# Nanobody substitutions at the interface with a transcriptional regulator

The target is a transcriptional regulator from Pseudomonadota.

Target sequence: MQIKPIRTVADNEAALKRIEQLFDAEPNTLEGDELEVLLTLVSAFEDAHFPIEAPDPIAAIQFRMEQ

Starting nanobody, numbered sequentially rather than by an antibody scheme: QVQLQESGGGLVQAGGSLRLSCAASGNISKILITGWYRQAPGKERELVASIFRMGSINYADSVKGRFTISRDNAKNTVYLQMNSLKPEDTAVYYCAAATVTSLYYGTDREESYAYWGQGTQVTVSS

Computed backbone of the complex, before any changes:
């Protein structure tokens, strides 16, 4: 498994396509580990680049409770 | 914080068609997979069809060639077109969504779907 950062929207889309290829991966396999890493990286990228569109559940809960 | 609302269920004669709709609202940009599950009386809930954000589609063998899943991104709605309906298709149909953060190992697993609609009844009479 080669770990690469997600720096651009194109990087994120490539990661999402790879996630779709891995969606059947079993836990505790190389493929399952790659899937878990990719999900983490995509989540971080999307939280940083699309926060207005749909905040993550924790940020949305905090925002609503503070309004 | 994804809300899913199903519609389109009802009573139909064998051989007929129905189209189910699943309208999503809330934090929908994080949805990775939208799927249709069904549960017949006395049976375990089973995946019928799923569609991924990047376009991959899966069907249960029992519905291939008869059911079609599709998505309208402008309306944030996923459809299940059900043709050539049989009495064994009678079930409550649920829309479910998995997000990037809710996905577990083995994404075919029901546990990966964090958000569920309330279900819509489909009854196919002979």

All structures and effects on binding are computed estimates that have not been tested experimentally.

## The three binder loops

With Arg53Tyr, Tyr105Trp and Thr107Val installed, the first candidate is predicted to bind less well than its parent, the starting nanobody. In the parent, binder Arg53 forms a salt bridge with target Glu46, Tyr105 hydrogen-bonds to target Glu36, and Thr107 lies against target Phe23. The candidate cannot be placed reliably. Removing the charge and the Tyr105 hydroxyl may matter, but the three effects cannot be separated.

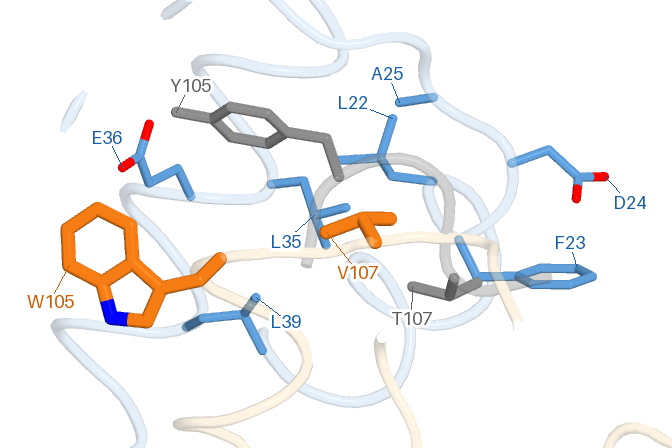
Tyr105Trp and Thr107Val overlaid on the parent's pose near target Phe23, Asp24, Glu36 and Leu39, with old side chains gray, new ones orange and target residues blue. The close-ups each come from a single predicted structure, whose polar contacts are dashed; the text follows the consensus of the predictions, so the two can differ.

For the candidate carrying Leu32Asp, Phe52Gln and Gly55Lys, predicted association is strongly disfavored relative to the parent. Binder Phe52 originally rests on target Glu20 and Phe23, while Leu32 grazes target Leu16, Ile19 and Leu39. No dependable complex emerges, possibly because polar replacements are costly to bury against these largely nonpolar partners.

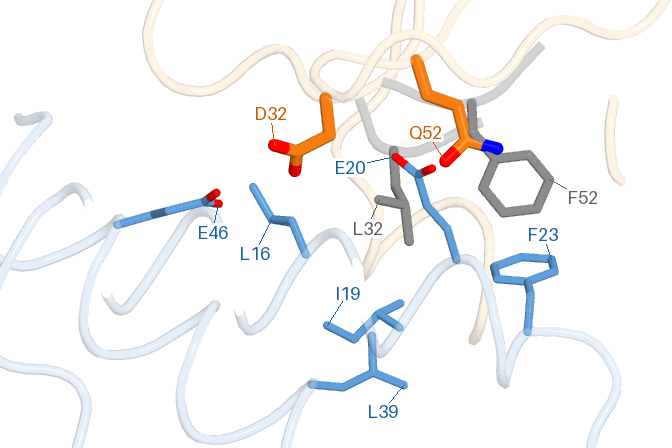
Leu32Asp and Phe52Gln with target Leu16, Ile19, Glu20, Phe23 and Leu39.

If the binder undergoes Ser29Gly, its complex is expected to form about as readily as before. Neither residue at this CDR1 position engages the target consistently. The hydrogen bond from binder Tyr105 to target Glu36 disappears without evident cost, and the parent is retained.

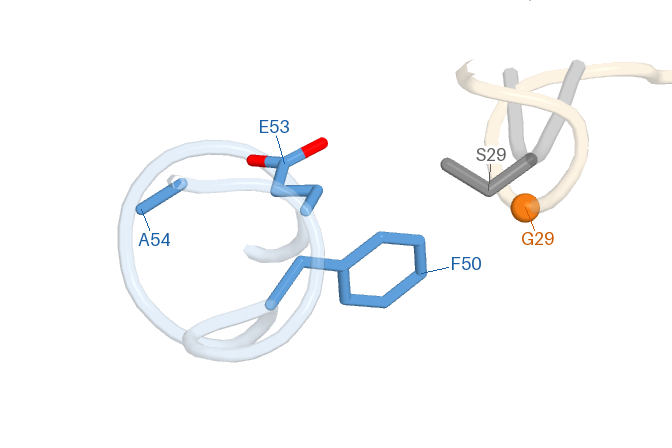
Ser29Gly with target Phe50, Glu53 and Ala54.

The Asn58Tyr substitution is computed to be roughly neutral for binding. Binder Asn58, in CDR2, only brushes target Phe23, and the larger tyrosine finds no lasting partner. The binder shifts and its Thr107 no longer rests on that phenylalanine. The substitution is not kept.

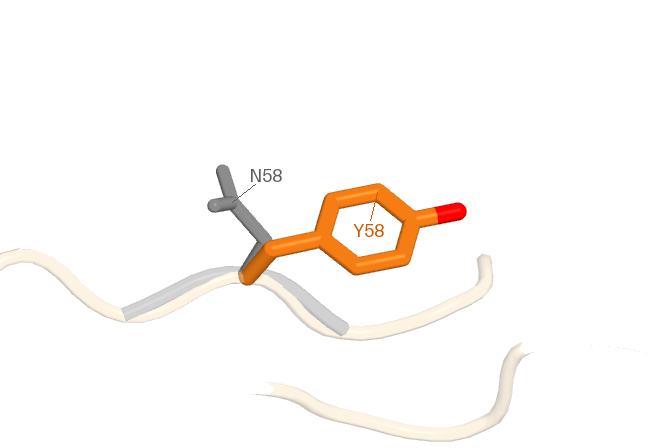
Asn58Tyr with the parent overlaid on the new pose and no target residue close enough to draw.

The predicted outcome of Leu103Thr is a gain in binding. Binder Leu103, in CDR3, lies against target Leu39, whereas threonine makes no persistent contact. Elsewhere, binder Leu32 settles onto target Ile19 and Phe23, and Tyr105 trades target Pro27 for Phe23, although binder Val100 loses target Leu39 and Thr107 loses its packing against Phe23. The benefit therefore seems indirect, with the smaller residue perhaps letting the loops sit differently. This candidate becomes the parent.

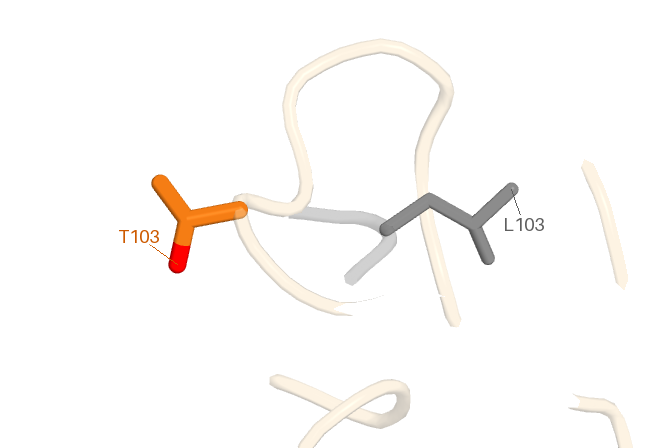
Leu103Thr with the parent overlaid on the new pose and no target residue within drawing range.

## Around target Phe23 and Leu39

Ile33Leu moves predicted binding upward. Both isomers at this CDR1 position contact target Phe23, so the contacts alone do not explain the difference. Moving the branch point away from the backbone may improve the fit against the ring. Leu33 is carried forward.

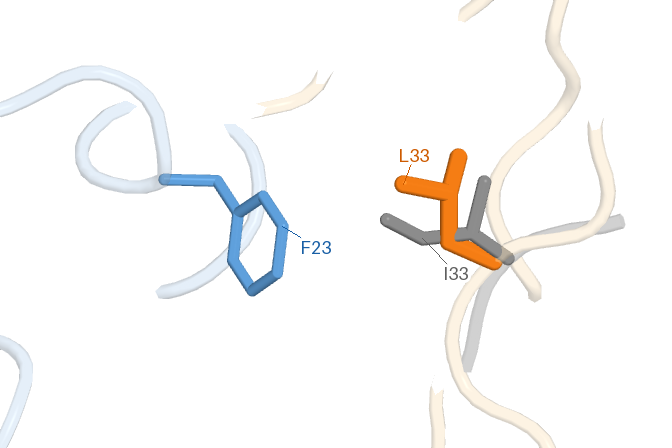
Ile33Leu beside target Phe23.

With Gly55Asn, Val100Ile and Thr107Ile installed, the candidate is predicted to be a superior binder. Binder Ile100 keeps valine's contacts with target Val42 and Ser43 and, one carbon larger, also reaches Leu39. Binder Ile107 gives up threonine's side-chain hydrogen bond to target Asp24, keeps the backbone one, and packs against target Phe23 and Asp24. Binder position 55 remains marginal to target Glu20. Added nonpolar contact is a plausible cause, although no substitution is tested alone. All three enter the parent.

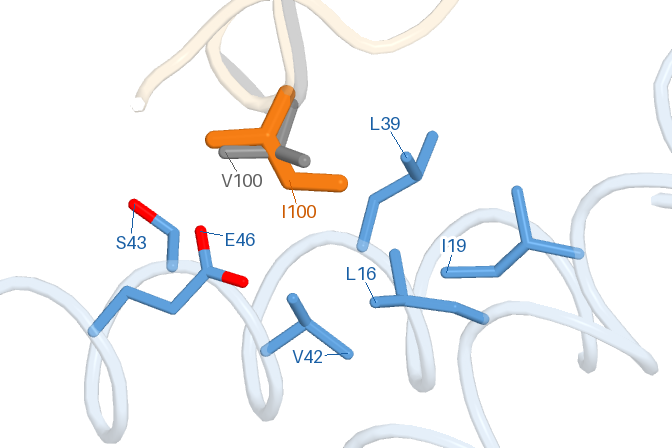
Val100Ile with target Leu39, Val42, Ser43 and Glu46.

## Binder position 52 and accompanying sites

For the candidate carrying Leu32Asp, Phe52His and Thr101Ser, modeled association is heavily disfavored. In the parent, binder Leu32 and Phe52 both meet target Phe23, while Thr101 only skims target Ser43. The candidate has no trustworthy pose. A carboxylate beside target Ile19 and Phe23 and a more polar ring at binder position 52 could each disturb the packing.

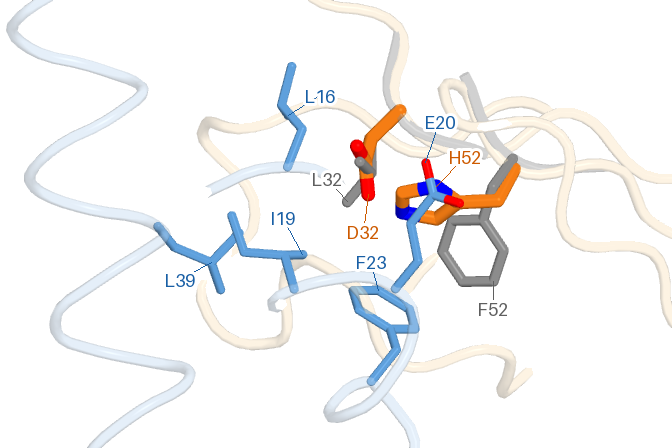
Leu32Asp and Phe52His overlaid on the parent's pose near target Ile19, Glu20 and Phe23.

If the binder undergoes Leu33Tyr, Phe52Leu and Ser56Asn, its complex is expected to form far less readily. The parent's Leu33 and Phe52 contact target Phe23, and its Ser56 holds target Glu20 through backbone and side-chain hydrogen bonds. Reshaping all three may spoil a close fit, but the new contacts cannot be modeled with confidence.

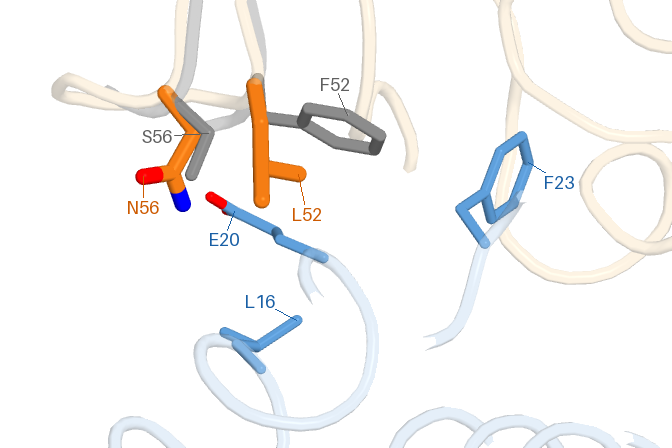
Ser56Asn and Phe52Leu overlaid on the parent's pose near target Leu16, Glu20 and Phe23.

The combination of Phe52Leu, Ile100Leu and Gly106Ser is computed to be strongly destabilizing for binding. Binder Leu52 still reaches target Glu20 and Phe23, but Leu100 retains only target Val42. Binder Ser106 lacks glycine's main-chain hydrogen bond with target Phe23, and Tyr105 loses target Leu35 and its hydrogen bond to Glu36. Glycine may permit a loop shape that serine resists, though any of the three substitutions could contribute.

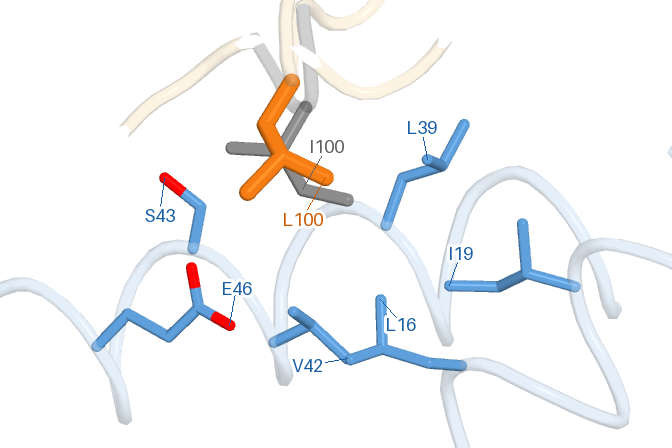
Ile100Leu with target Leu39, Val42 and Ser43.

The predicted outcome of Phe52Gly alone is a large loss of binding. Without the ring, this CDR2 position scarcely reaches target Glu20 and Phe23. The effect extends to CDR3, where binder Tyr105 leaves target Phe23 and Leu35 and Gly106 loses its main-chain hydrogen bond. A new backbone hydrogen bond between binder Arg53 and target Glu20 does not compensate. The ring appears to support contacts beyond its own, and the parent keeps it.

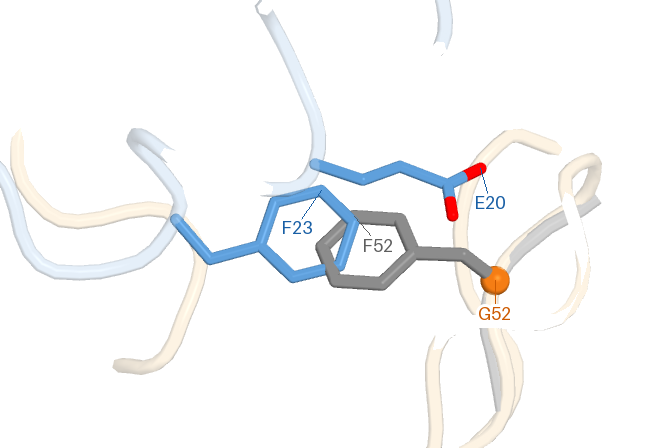
Phe52Gly beside target Glu20 and Phe23, with the parent overlaid on the new pose.

## The CDR3 side chains

Tyr105Phe leaves predicted binding essentially level. Binder Tyr105 lies against target Phe23, Leu35 and Glu36 and hydrogen-bonds to the glutamate. Phenylalanine gives up Glu36, keeps the other two partners and adds target Leu39. The hydroxyl thus seems dispensable when the ring stays packed. Tyrosine remains in the parent.

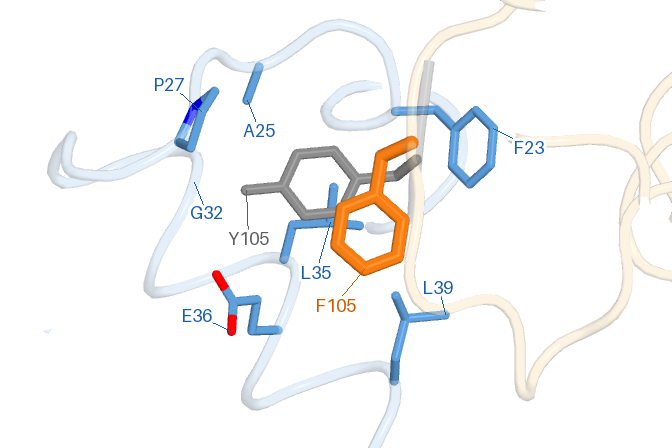
Tyr105Phe with target Phe23, Leu35, Glu36 and Leu39.

With Ile100Tyr installed, the candidate is predicted to be an inferior binder. Tyrosine preserves the contacts with target Leu39, Val42 and Ser43 and adds a hydrogen bond to Glu46, while binder Tyr105 gains target Leu39. However, binder Leu32 separates from target Ile19 and Phe23, and Ser56 loses its backbone hydrogen bond to target Glu20. The bulky ring may gain locally at the expense of the wider fit.

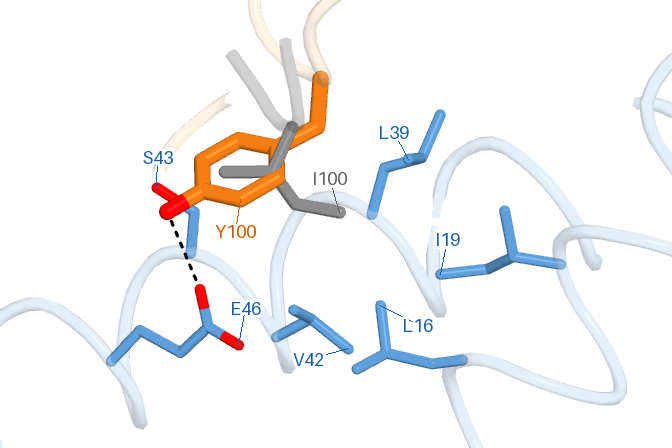
Ile100Tyr with target Ile19, Leu39, Val42, Ser43 and Glu46.

For the candidate carrying Ser112Asp, computed association is strongly disfavored. Binder Ser112 makes only glancing contact with target Phe23, and aspartate has no stable partner. Yet the pose changes, and binder Leu32, Leu33 and Tyr105 all lose their packing against that ring. A negative charge may be poorly tolerated at the edge of a nonpolar cluster on an acidic target.

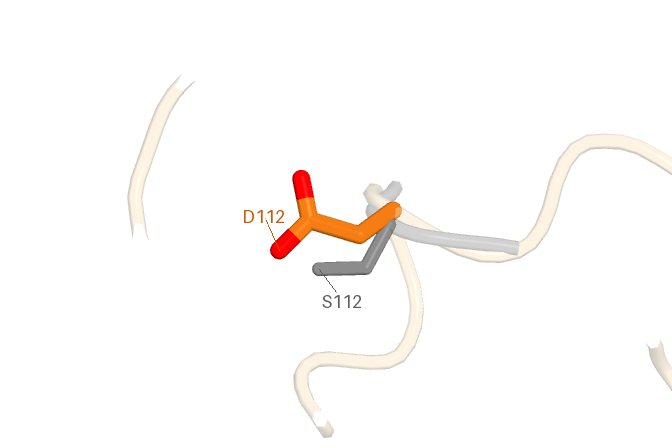
Ser112Asp with the parent overlaid on the new pose and no target residue near enough to show.

If the binder undergoes Tyr105Asn, its complex is expected to form much less readily. The short amide abandons target Phe23, Leu35 and Glu36 and merely grazes Pro27. Binder Leu32 and Leu33 also lose their nonpolar contacts. Since phenylalanine is tolerated here, the missing ring is a likelier cause than the missing hydrogen bond.

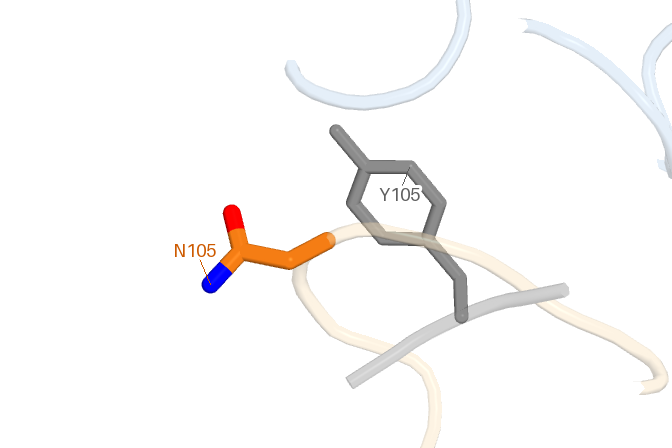
Tyr105Asn with the parent overlaid on the new pose and no target residue close enough to appear.

## Contacts near the target's acidic residues

The Phe52Lys substitution is computed to be severely destabilizing for binding. Lysine could in principle pair with target Glu20, but no credible pose is found. As with glycine, the likely deficit is the broad, flat surface that phenylalanine presents to target Glu20 and Phe23.

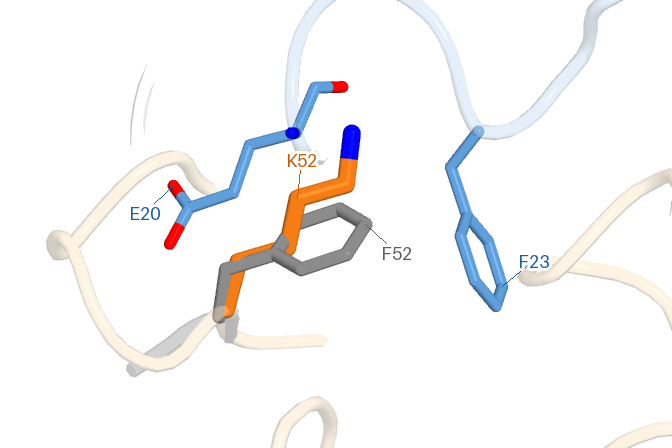
Phe52Lys overlaid on the parent's pose beside target Glu20 and Phe23.

The predicted outcome of Arg53Phe is a large loss of binding. Binder Arg53 both leans on target Leu16 and forms a salt bridge with target Glu46. Phenylalanine offers nonpolar surface but has neither the charge nor the flexibility of arginine. This may explain the loss, although the candidate's placement is too uncertain to confirm it.

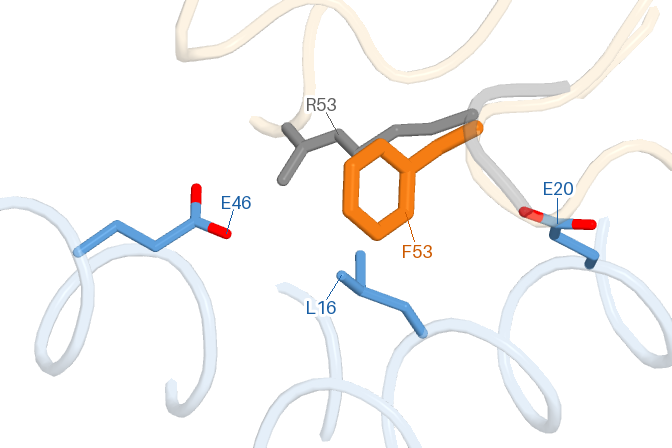
Arg53Phe overlaid on the parent's pose near target Leu16, Glu20 and Glu46.

Together, Lys30Arg, Asn55Gly and Ile107Ser move predicted binding downward. Binder Arg30 preserves the salt bridge to target Asp47 and adds contact with Glu46, while binder position 55 stays at the fringe of target Glu20. Binder Ser107 keeps the backbone hydrogen bond to target Asp24 and adds a side-chain one, but loses isoleucine's packing against Phe23 and Asp24. That lost packing is a plausible, unisolated cause. The parent is retained.

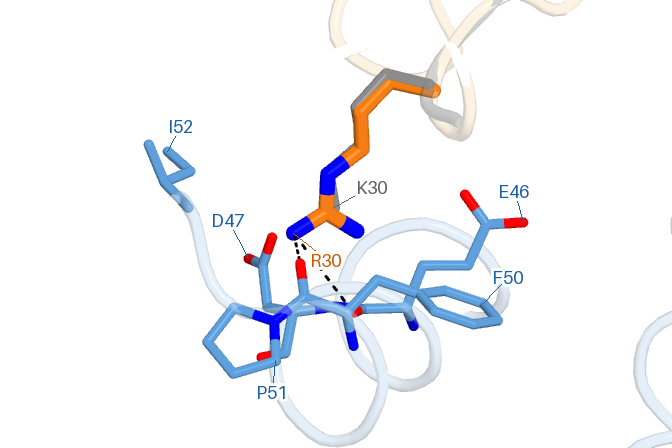
Lys30Arg near target Glu46, Asp47 and Phe50, with the parent overlaid on the new pose.

## The interface as a whole

The best design carries Ile33Leu, Gly55Asn, Val100Ile, Leu103Thr and Thr107Ile. It is predicted to bind far better than the starting nanobody, and its interface is modeled with moderate confidence.

Final sequence: QVQLQESGGGLVQAGGSLRLSCAASGNISKILLTGWYRQAPGKERELVASIFRMNSINYADSVKGRFTISRDNAKNTVYLQMNSLKPEDTAVYYCAAATITSTYYGIDREESYAYWGQGTQVTVSS

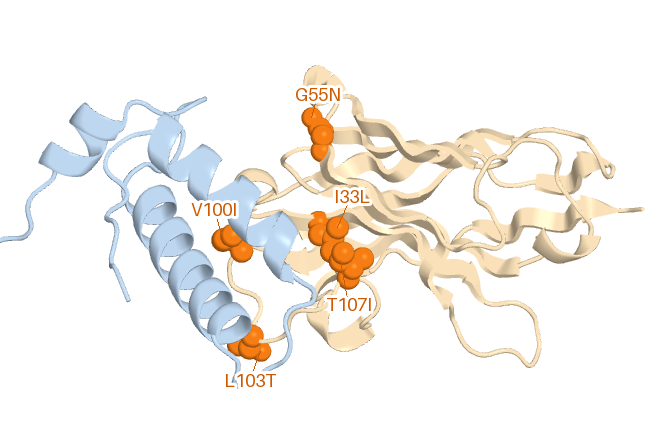
The final complex, with the target pale blue, the binder pale orange and side chains that differ from the start as orange spheres.

The predictions favor a binder that surrounds target Phe23 with nonpolar side chains: leucines at 32 and 33, phenylalanine at 52, and tyrosine or phenylalanine at 105. Threonine is preferred to leucine at binder position 103. Isoleucine appears to suit 100 and 107, with glycine at 106, although that evidence comes mainly from combined substitutions. Around this core, the favored binder pairs Arg53 with target Glu46 and Lys30 with target Asp47, while its Met54 and Ser56 hydrogen-bond to target Glu20. Of these four binder residues, only Arg53 is tested alone.

The predictions argue against removing the binder's rings at 52 or 105, replacing Arg53 with an aromatic residue, enlarging 100 to tyrosine, or placing aspartate at 112 and possibly 32. They generally favor preserving the packing around target Phe23 over adding a hydrogen bond at its expense.